The binder covered a largely helical surface, rich in lysine and arginine, on small ribosomal subunit protein bS20 from unclassified Candidatus Saccharibacteria. All structures and changes in binding described here were computed, and none was measured.

Target: MPNIKSAQKRMRQNTSRYRENLSAKRAMRQAIKDSYDAIATGQQQQAREHAKTAQKAIDKAVKKGVIKKNTAARKKSRLNRQLEQAFASTTKTKSTSGGSQKQTSGSKEREAGSKK

Starting minibinder, 80 residues: DEEDDEEINRILRLITPSIREVLEATGGNVDFAIFDMEEVFDEVFGNDGDDLADDLVELVAKGASFEELRKAFIDFLAAD

The predicted pose of the binder on its target:
């Protein structure tokens, strides 16, 4: 039977360990926030730098028992997904990539005769 | 307990509009919405609040019914 009042009270009453855990968790959240902020403003280099810091902070939080491994995996996955969606190498689109090289002009091949 | 059932319903009625507002503010970006809601849930539910935030935000984003939200919340409390 769920007992929401008891669960809330129990969480608050673990103060000393909770306080140490809260500090590590806040550091982790700040690093993730910095990365997300940089993503939102299109600052790719800064977002990736903050993401590295965030991944280290997430791992540290797991080591300290602040978050569970599954929770950490989800946070990393979401962060990486947002980085890839915002700044994936495909945003420059390698569709023109056959580009840059002399081969490329011909790699569209003799395709010209295809259906209109 | 009937009192616990009413409290569960009351909390869900309070947080569901907040989740909806955050989803709208992030332009429907579920990952950003989850991140924003995790802080709220951590303050109310402590370290385990991140897991609840994941479940509830995902459900709201896909238009889940109140009963689905309630089940997820009850499952979270029972995992205690």
């Amino acid at each position: 039977m769920p007992n929401i009042k008891s669960a809330q009270k129990r969480m608050r009453q673990n103060t000393s360990r909770y306080r140490e855990n809260l500090s590590a968790k806040r550091a982790m959240r700040q690093a993730i926030k910095d990365s997300y902020d940089a993503i939102a403003t299109g600052q790719q280099q800064q977002a990736r730098e903050h993401a590295k810091t965030a991944q280290k902070a997430i791992d540290k939080a797991v080591k300290k028992g602040v978050i569970k491994k599954n929770t950490a995996a989800r946070k990393k996955s979401r962060l990486n997904r947002q980085l890839e969606q915002a700044f994936a190498s495909t945003t420059k689109t390698k569709s023109t990539s056959g580009g840059s090289q002399k081969q490329t002009s011909g790699s569209k091949e003799r395709e010209a005769g295809s259906k209109k | 307990d009937e009192e616990d059932d009413e409290e569960i319903n009351r909390i869900l009625r309070l947080i569901t509009p907040s989740i909806r507002e955050v989803l709208e503010a992030t332009g429907g970006n579920v990952d950003f919405a989850i991140f924003d809601m995790e802080e709220v849930f951590d303050e109310v539910f402590g370290n385990d609040g991140d897991d609840l935030a994941d479940d509830l935000v995902e459900l709201v984003a896909k238009g889940a019914s109140f009963e689905e939200l309630r089940k997820a919340f009850i499952d979270f409390l029972a995992a205690d």

At the start, binder helix 2 lay across target Arg29, Ile32, Lys33 and Tyr36 and reached Arg78, Arg81 and Gln82. Acidic residues on helix 3 faced target Lys25, Lys68, Arg74, Lys75 and Arg78, while helices 1 and 4 met the target's N-terminus. Each design was made by mutating the incumbent, the best binder up to that point, and was compared with it.

## Design 1

With Glu3 to Tyr, Ile34 to His and Asp54 to Glu applied, predicted binding was greatly reduced. The complex could not be modelled reliably. Glu3 had made no stable contact, but Ile34 had rested against target Arg78, and Asp54 had formed salt bridges with target Arg74 and Arg78. Disturbing both neighbors of that arginine may have been costly, though no single mutation could be blamed. The starting binder stayed.

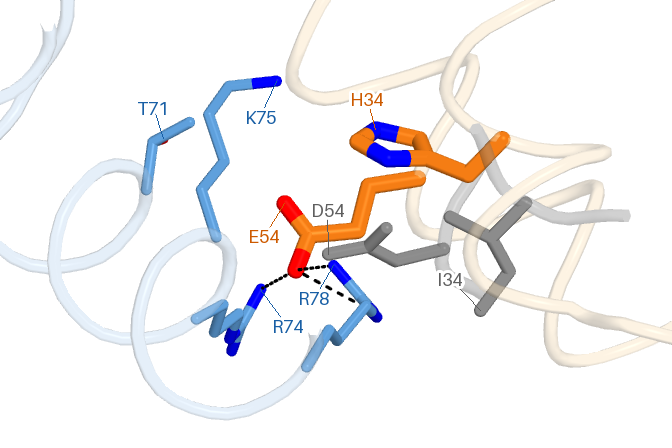
Asp54 to Glu and Ile34 to His near target Arg74 and Arg78, with old side chains gray, new ones orange and target residues blue. The close-ups each come from a single predicted structure, whose polar contacts are dashed; the discussion ignores those that don't recur across predictions.

## Design 2

Consider Phe32 to Val. Relative to the incumbent, predicted affinity was neither raised nor lowered. On helix 2, Phe32 had leaned on target Tyr36 and Gln82. Valine kept only Tyr36, and binder Ala78 picked up target Pro2. A smaller hydrophobic group apparently sufficed here, but the mutation was not kept.

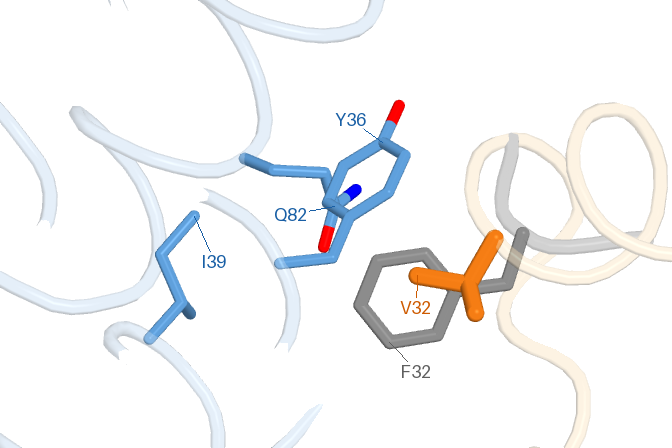
Phe32 to Val beside target Tyr36, Ile39 and Gln82.

## Design 3

The variant with Glu7 to Leu, Glu39 to Val and Leu77 to Gly was predicted to bind less strongly than the incumbent. Val39 still touched target Arg29 but could not replace the glutamate's salt bridge. Binder positions 7, 11 and 77 all lost target Ile4, and position 77 lost Pro2 too. Either the missing charge pair or the reduced packing could have mattered, and glycine also tends to loosen helices. All three mutations were dropped.

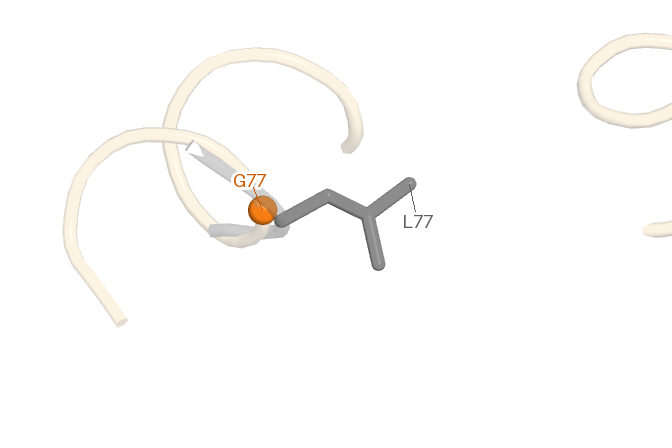
Leu77 to Gly, with the old binder laid onto the new pose and no target residue near enough to draw.

## Design 4

With Asp54 to Ala applied, binding was predicted to be enhanced. This helix 3 position gave up its salt bridges and now only grazed target Arg74 and Arg78. In exchange, binder Asp55 paired with Arg74, and Asp50 and Asp51 settled against target Lys75 and Thr71, although binder Ile11 slipped off target Ile4. A small side chain may have left the arginines and surrounding acids room to fit together. This design became the incumbent.

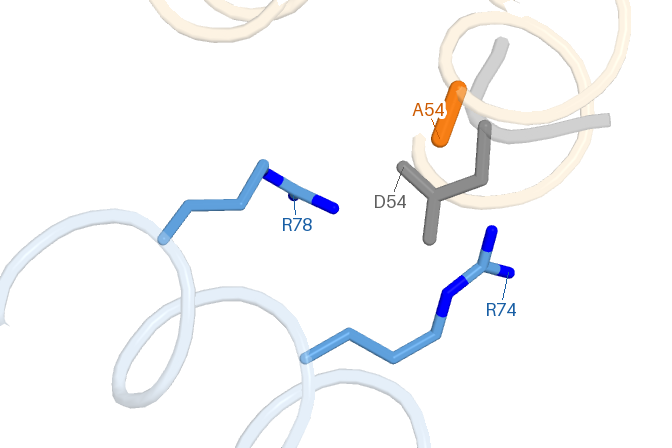
Asp54 to Ala facing target Arg74 and Arg78.

## Design 5

Consider Val44 to Leu. Predicted affinity was essentially level with the incumbent's. Val44, on helix 2, had only brushed target Met11, and the longer leucine found no lasting partner. With so little contact at stake, the position seemed peripheral. Valine stayed.

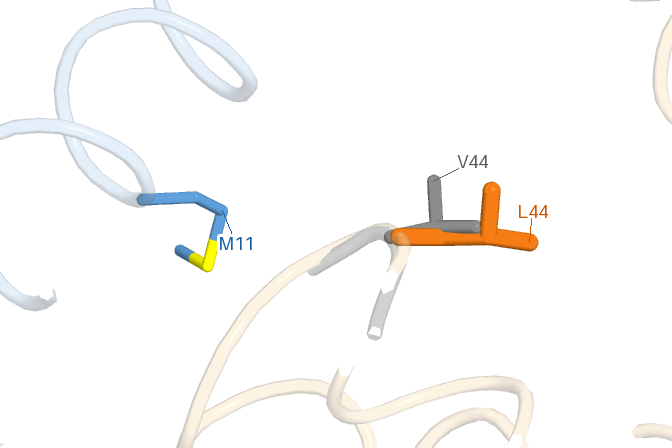
Val44 to Leu near target Met11.

## Design 6

The variant with Asn9 to Asp, Asp36 to Glu and Asp80 to Asn was expected to bind about as strongly as the incumbent. Positions 9 and 36 had no regular target partner before or after. At the binder's C-terminus, a salt bridge to target Arg10 gave way to a hydrogen bond with target Lys68, suggesting that the terminal charge pair was replaceable. Nothing was carried forward.

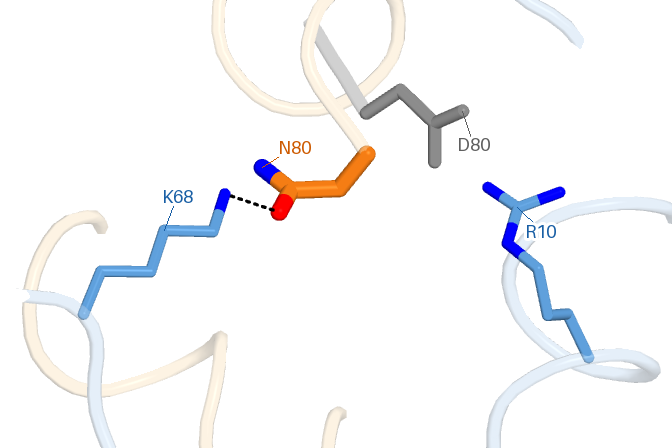
Asp80 to Asn with target Arg10 and Lys68.

## Design 7

With Glu3 to Arg, Ile34 to Phe and Asp80 to Lys applied, predicted binding fell sharply. No dependable binding arrangement emerged. Glu3 had skimmed target Lys5 and Asp80 had paired with target Arg10, so both charge reversals risked repulsion. As in design 1, a ring also replaced the isoleucine beside target Arg78, which made crowding a plausible but unisolated cause. The incumbent stood.

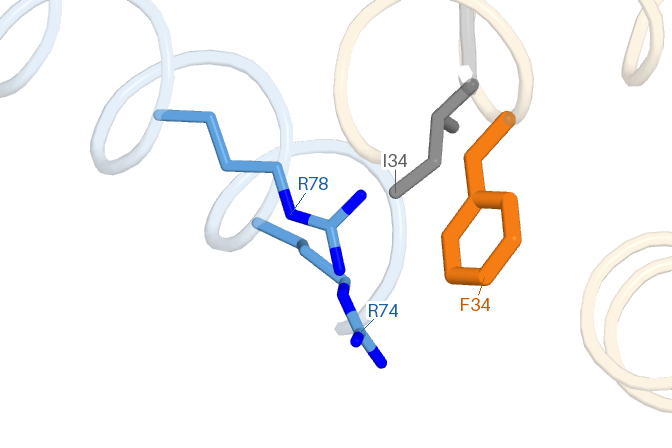
Ile34 to Phe beside target Arg74 and Arg78.

## Design 8

Consider Asp1 to Glu with Glu58 to Gln. Relative to the incumbent, predicted affinity was lowered. Position 1 stayed clear of the target. On helix 3, position 58 lost its faint contact with target Arg74, and Asp55 lost its salt bridge to the same arginine. Removing a nearby negative charge may have loosened that pairing, outweighing a new contact between binder Phe32 and target Ile39. Neither mutation was kept.

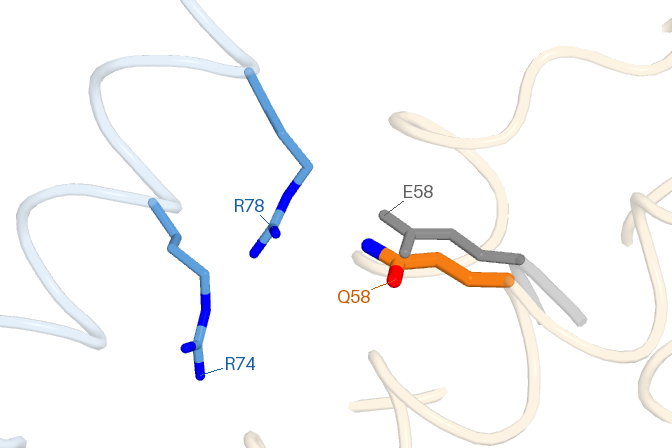
Glu58 to Gln near target Arg74 and Arg78.

## Design 9

The variant with Phe35 to Leu, Glu58 to Asp and Ala78 to Val was computed to bind less strongly than the incumbent. Leu35 still met target Arg29, Ile32, Lys33 and Tyr36, but the backbone hydrogen bond to Arg29 disappeared. Asp58 fell short of target Arg74, and binder position 78 remained without a partner. Leucine may have filled the patch less well than the broad aromatic ring, though it was not tried alone. The design was set aside.

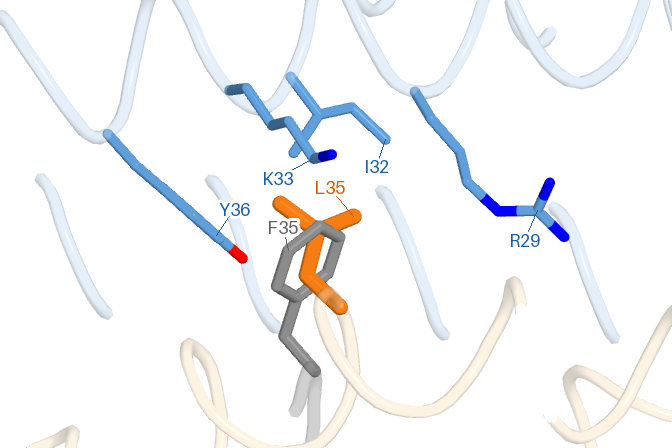
Phe35 to Leu against target Arg29, Ile32, Lys33 and Tyr36.

## Design 10

With Glu3 to Phe and Asp31 to Glu applied, binding was predicted to be reduced. Glu31, on helix 2, reproduced the aspartate's contacts with target Arg78 and Gln82 and its salt bridge to target Arg81. Phe3 lost a marginal contact with target Lys5, and binder Asp80 parted from target Arg10. These peripheral losses did not clearly explain the result. Both mutations were discarded.

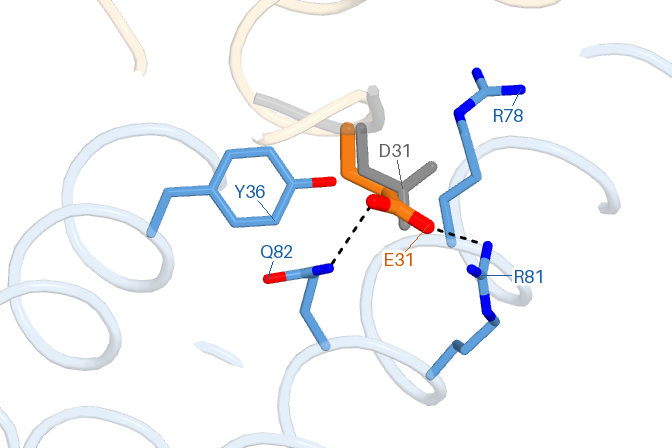
Asp31 to Glu among target Tyr36, Arg78, Arg81 and Gln82.

## Design 11

Consider Asp51 to Glu, Asp55 to Ser and Leu77 to Tyr. Predicted affinity dropped below the incumbent's. Glu51 held on to target Thr71, but positions 51 and 55 both lost their salt bridges to target Arg74. The binder shifted, and Tyr77 traded target Ile4 for Ala7, Arg10 and Met11, with a backbone hydrogen bond to Arg10. Further contacts formed with target Lys5, Gln8 and Tyr18, yet these gains seemingly could not offset the losses at Arg74. The incumbent was retained.

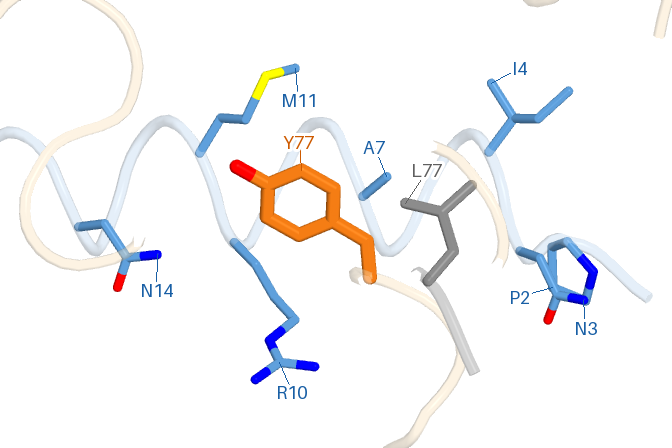
Leu77 to Tyr near target Ile4, Ala7, Arg10 and Met11.

## Design 12

The variant with Glu38 to Asp, Val44 to Ala and Asp48 to Ser was predicted to bind less strongly than the incumbent. From helix 2, Glu38 had bridged target Lys75 and Arg78, whereas aspartate, one methylene shorter, reached only Lys75. Positions 44 and 48 lost just fleeting contacts, with target Met11 and Arg10 respectively. The shorter reach at 38 was therefore the likeliest cause. None of the mutations was adopted.

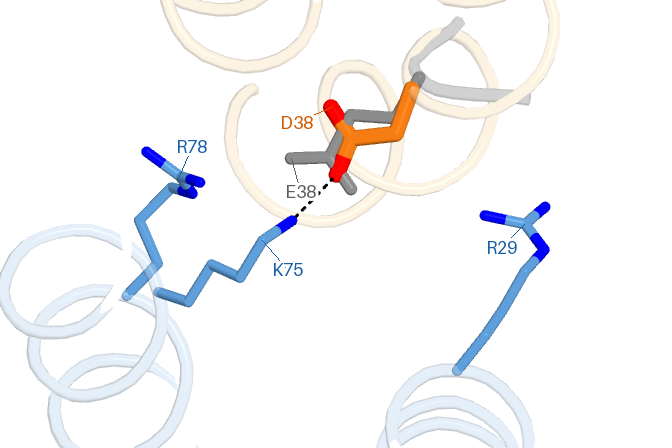
Glu38 to Asp facing target Arg29, Lys75 and Arg78.

## Design 13

With Leu77 to Phe applied, predicted binding was maintained. Like the earlier tyrosine, this helix 4 ring left target Ile4 for Ala7, Arg10 and Met11 and made a backbone hydrogen bond to Arg10. The wider contact brought no evident benefit. It also suggested that design 11 had suffered from its helix 3 mutations more than from its aromatic ring. Leucine stayed.

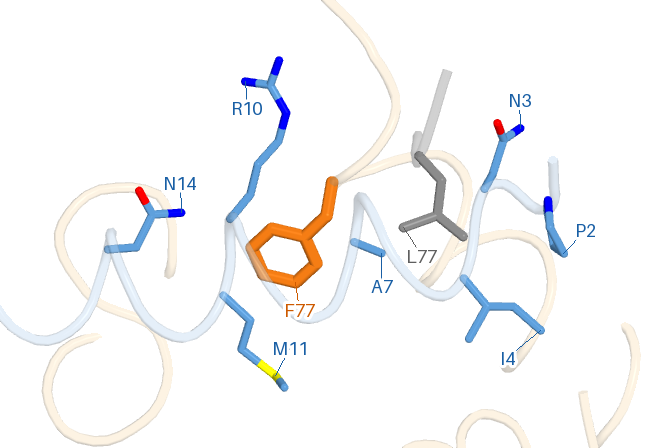
Leu77 to Phe near target Ile4, Ala7, Arg10 and Met11.

## Design 14

Consider Ile11 to Thr, Asp42 to Ser and Glu58 to Asp. Relative to the incumbent, predicted affinity was raised. The binder moved, bringing its Thr11 and Phe73 against target Ile4. On helix 2, Ser42 surrendered salt bridges to target Lys25 and Arg29 and only brushed target Tyr18 and Lys25. Asp58 kept its charge without reaching target Arg74, and binder Asp80 lost target Arg10. A better overall fit may have outweighed the lost charge pairs, but the credit could not be divided. All three mutations passed into the new incumbent.

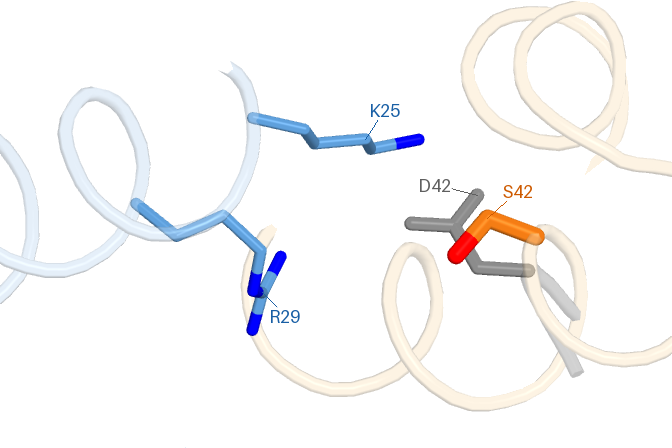
Asp42 to Ser beside target Lys25 and Arg29.

## Design 15

The variant with Asp36 to Ile, Glu39 to Lys and Asp55 to Ser was predicted to bind far less strongly than the incumbent. Its placement on the target was too uncertain to interpret. Asp36 had lacked a partner, but Glu39 had paired with target Arg29 and Asp55 with target Arg74. Removing three acids and putting a lysine opposite an arginine probably eroded attraction to this basic surface. The design was dropped.

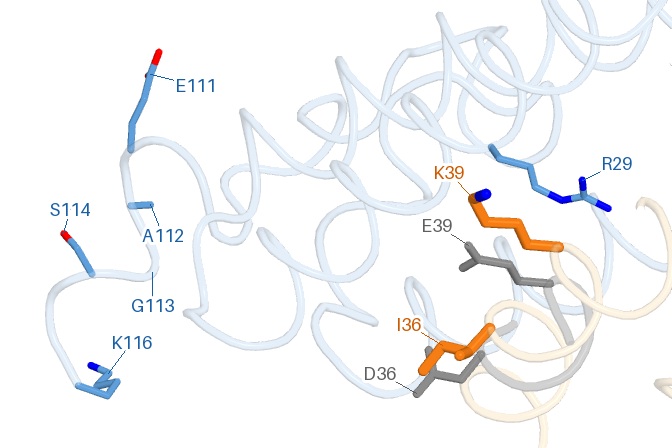
Glu39 to Lys and Asp36 to Ile, drawn with target Arg29 and C-terminal target residues including Glu111 and Lys116.

## Design 16

With Glu6 to Ala, Val40 to Pro and Asp48 to Pro applied, predicted binding was enhanced. Positions 6 and 40 made no persistent target contact in either form. Early in helix 3, Pro48 lay against target Met11, where the aspartate had only skimmed target Lys68. Binder Glu43 and Val44 gained backbone hydrogen bonds to target Arg12, and binder Asn47 met target Tyr18. Proline restricts the backbone, so the pair may have reshaped the stretch joining helices 2 and 3, though neither was tried alone. This design became the incumbent.

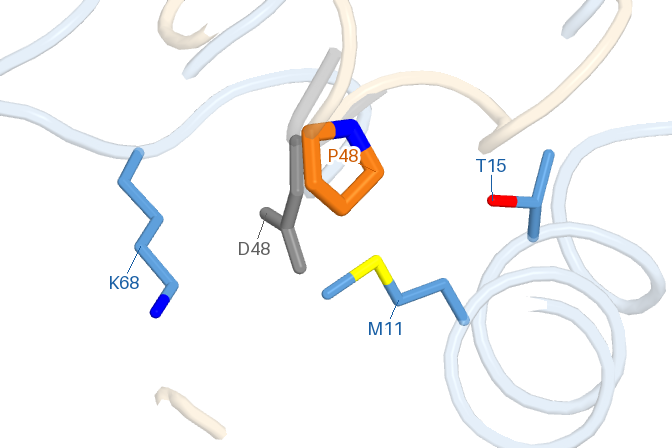
Asp48 to Pro with target Met11, Thr15 and Lys68.

## Design 17

Consider Asp1 to Ser with Asp80 to Glu. Predicted affinity rose above the incumbent's. The binder's first residue lost a light touch on target Met1, and its last lost a salt bridge to target Arg10, which had returned in the incumbent. The backbone bonds to target Arg12 also vanished, as did the contact between binder Leu77 and target Ala7. Since these were all losses, the contacts did not explain the gain. Both mutations were carried forward.

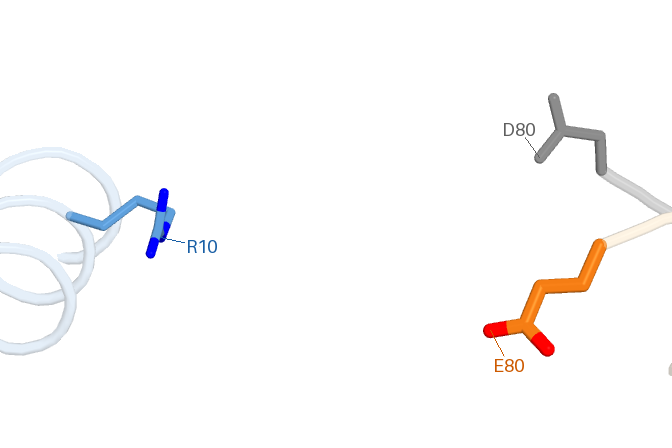
Asp80 to Glu near target Arg10.

## Design 18

The Ala54 to Gln variant was computed to bind less strongly than the incumbent. Where alanine had hardly met target Arg74 and Arg78, glutamine hydrogen-bonded to both and lay along Arg74. Arg78 gained salt bridges with binder Asp31 and Asp58 but lost the one with Glu38, while binder Pro48 touched target Met11. The longer side chain may have drawn Arg78 out of a more favorable arrangement, consistent with the earlier benefit of shrinking this position. Alanine stayed.

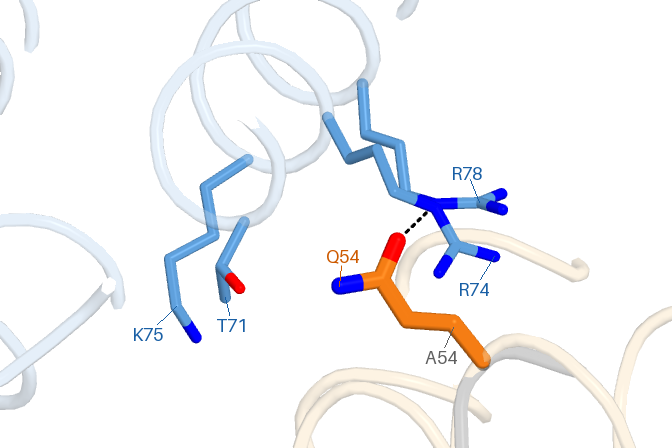
Ala54 to Gln near target Thr71, Arg74, Lys75 and Arg78, with the old binder laid onto the new pose.

## Design 19

With Glu38 to Gln, Ala54 to Met and Asp55 to Glu applied, predicted binding was reduced. Neutral Gln38 exchanged salt bridges to target Arg29, Lys75 and Arg78 for a hydrogen bond to Lys75. Met54 pressed against target Arg74, which Glu55 now only grazed, and binder Asp50 lost its pairing with target Lys25. Arg78 again turned to binder Asp31 and Asp58. Lost charge pairs and bulk at 54 could both have contributed, and the mutations were not kept.

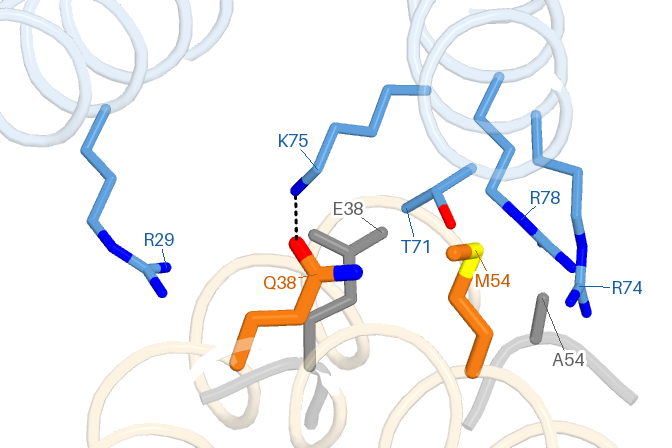
Glu38 to Gln and Ala54 to Met among target Arg29, Arg74, Lys75 and Arg78.

## What the predictions favored

The best binder was design 17, which had a confidently modelled interface and was predicted to bind far better than the start. It carried Asp1 to Ser, Glu6 to Ala, Ile11 to Thr, Val40 to Pro, Asp42 to Ser, Asp48 to Pro, Asp54 to Ala, Glu58 to Asp and Asp80 to Glu.

Final binder: SEEDDAEINRTLRLITPSIREVLEATGGNVDFAIFDMEEPFSEVFGNPGDDLAADLVDLVAKGASFEELRKAFIDFLAAE

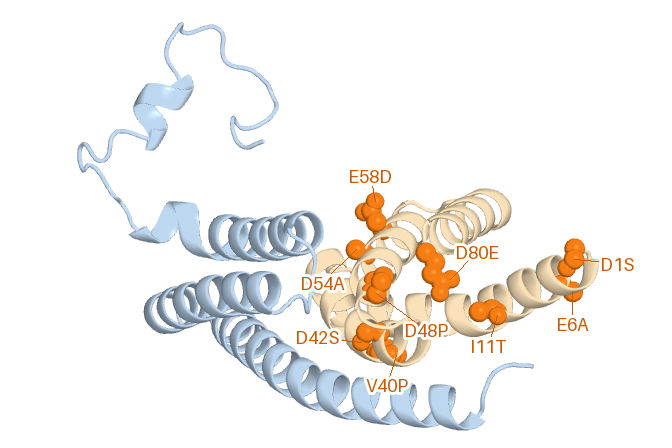
The whole final complex, with the target pale blue, the binder pale orange and side chains that differ from the start as orange spheres.

The predictions favored a hydrophobic core on binder helix 2: aromatic Phe35 over target Arg29, Ile32, Lys33 and Tyr36, aliphatic Ile34 against target Arg78, and phenylalanine or valine at 32 beside target Tyr36.

Around it, they favored acids of the right length. Binder Glu38 spanned target Arg29, Lys75 and Arg78, and Asp31 paired with target Arg81. On helix 3, Asp50 held target Lys25 and Lys75, while Asp51 and Asp55 shared target Arg74. At the edges, binder Asn29, Ser42 and Asn47 hydrogen-bonded to target Gln82, Lys25 and the Val66 backbone, respectively. Position 54 did best as a small alanine, the only gain traced to a single mutation.

The predictions disfavored longer side chains at 54 and, on the evidence of combined mutations, rings at 34, a shorter or neutral residue at 38, loss of the acids facing target Arg74, and new positive charges. Extra contact with the target's N-terminal segment brought no consistent predicted reward, and that segment was absent from the final interface.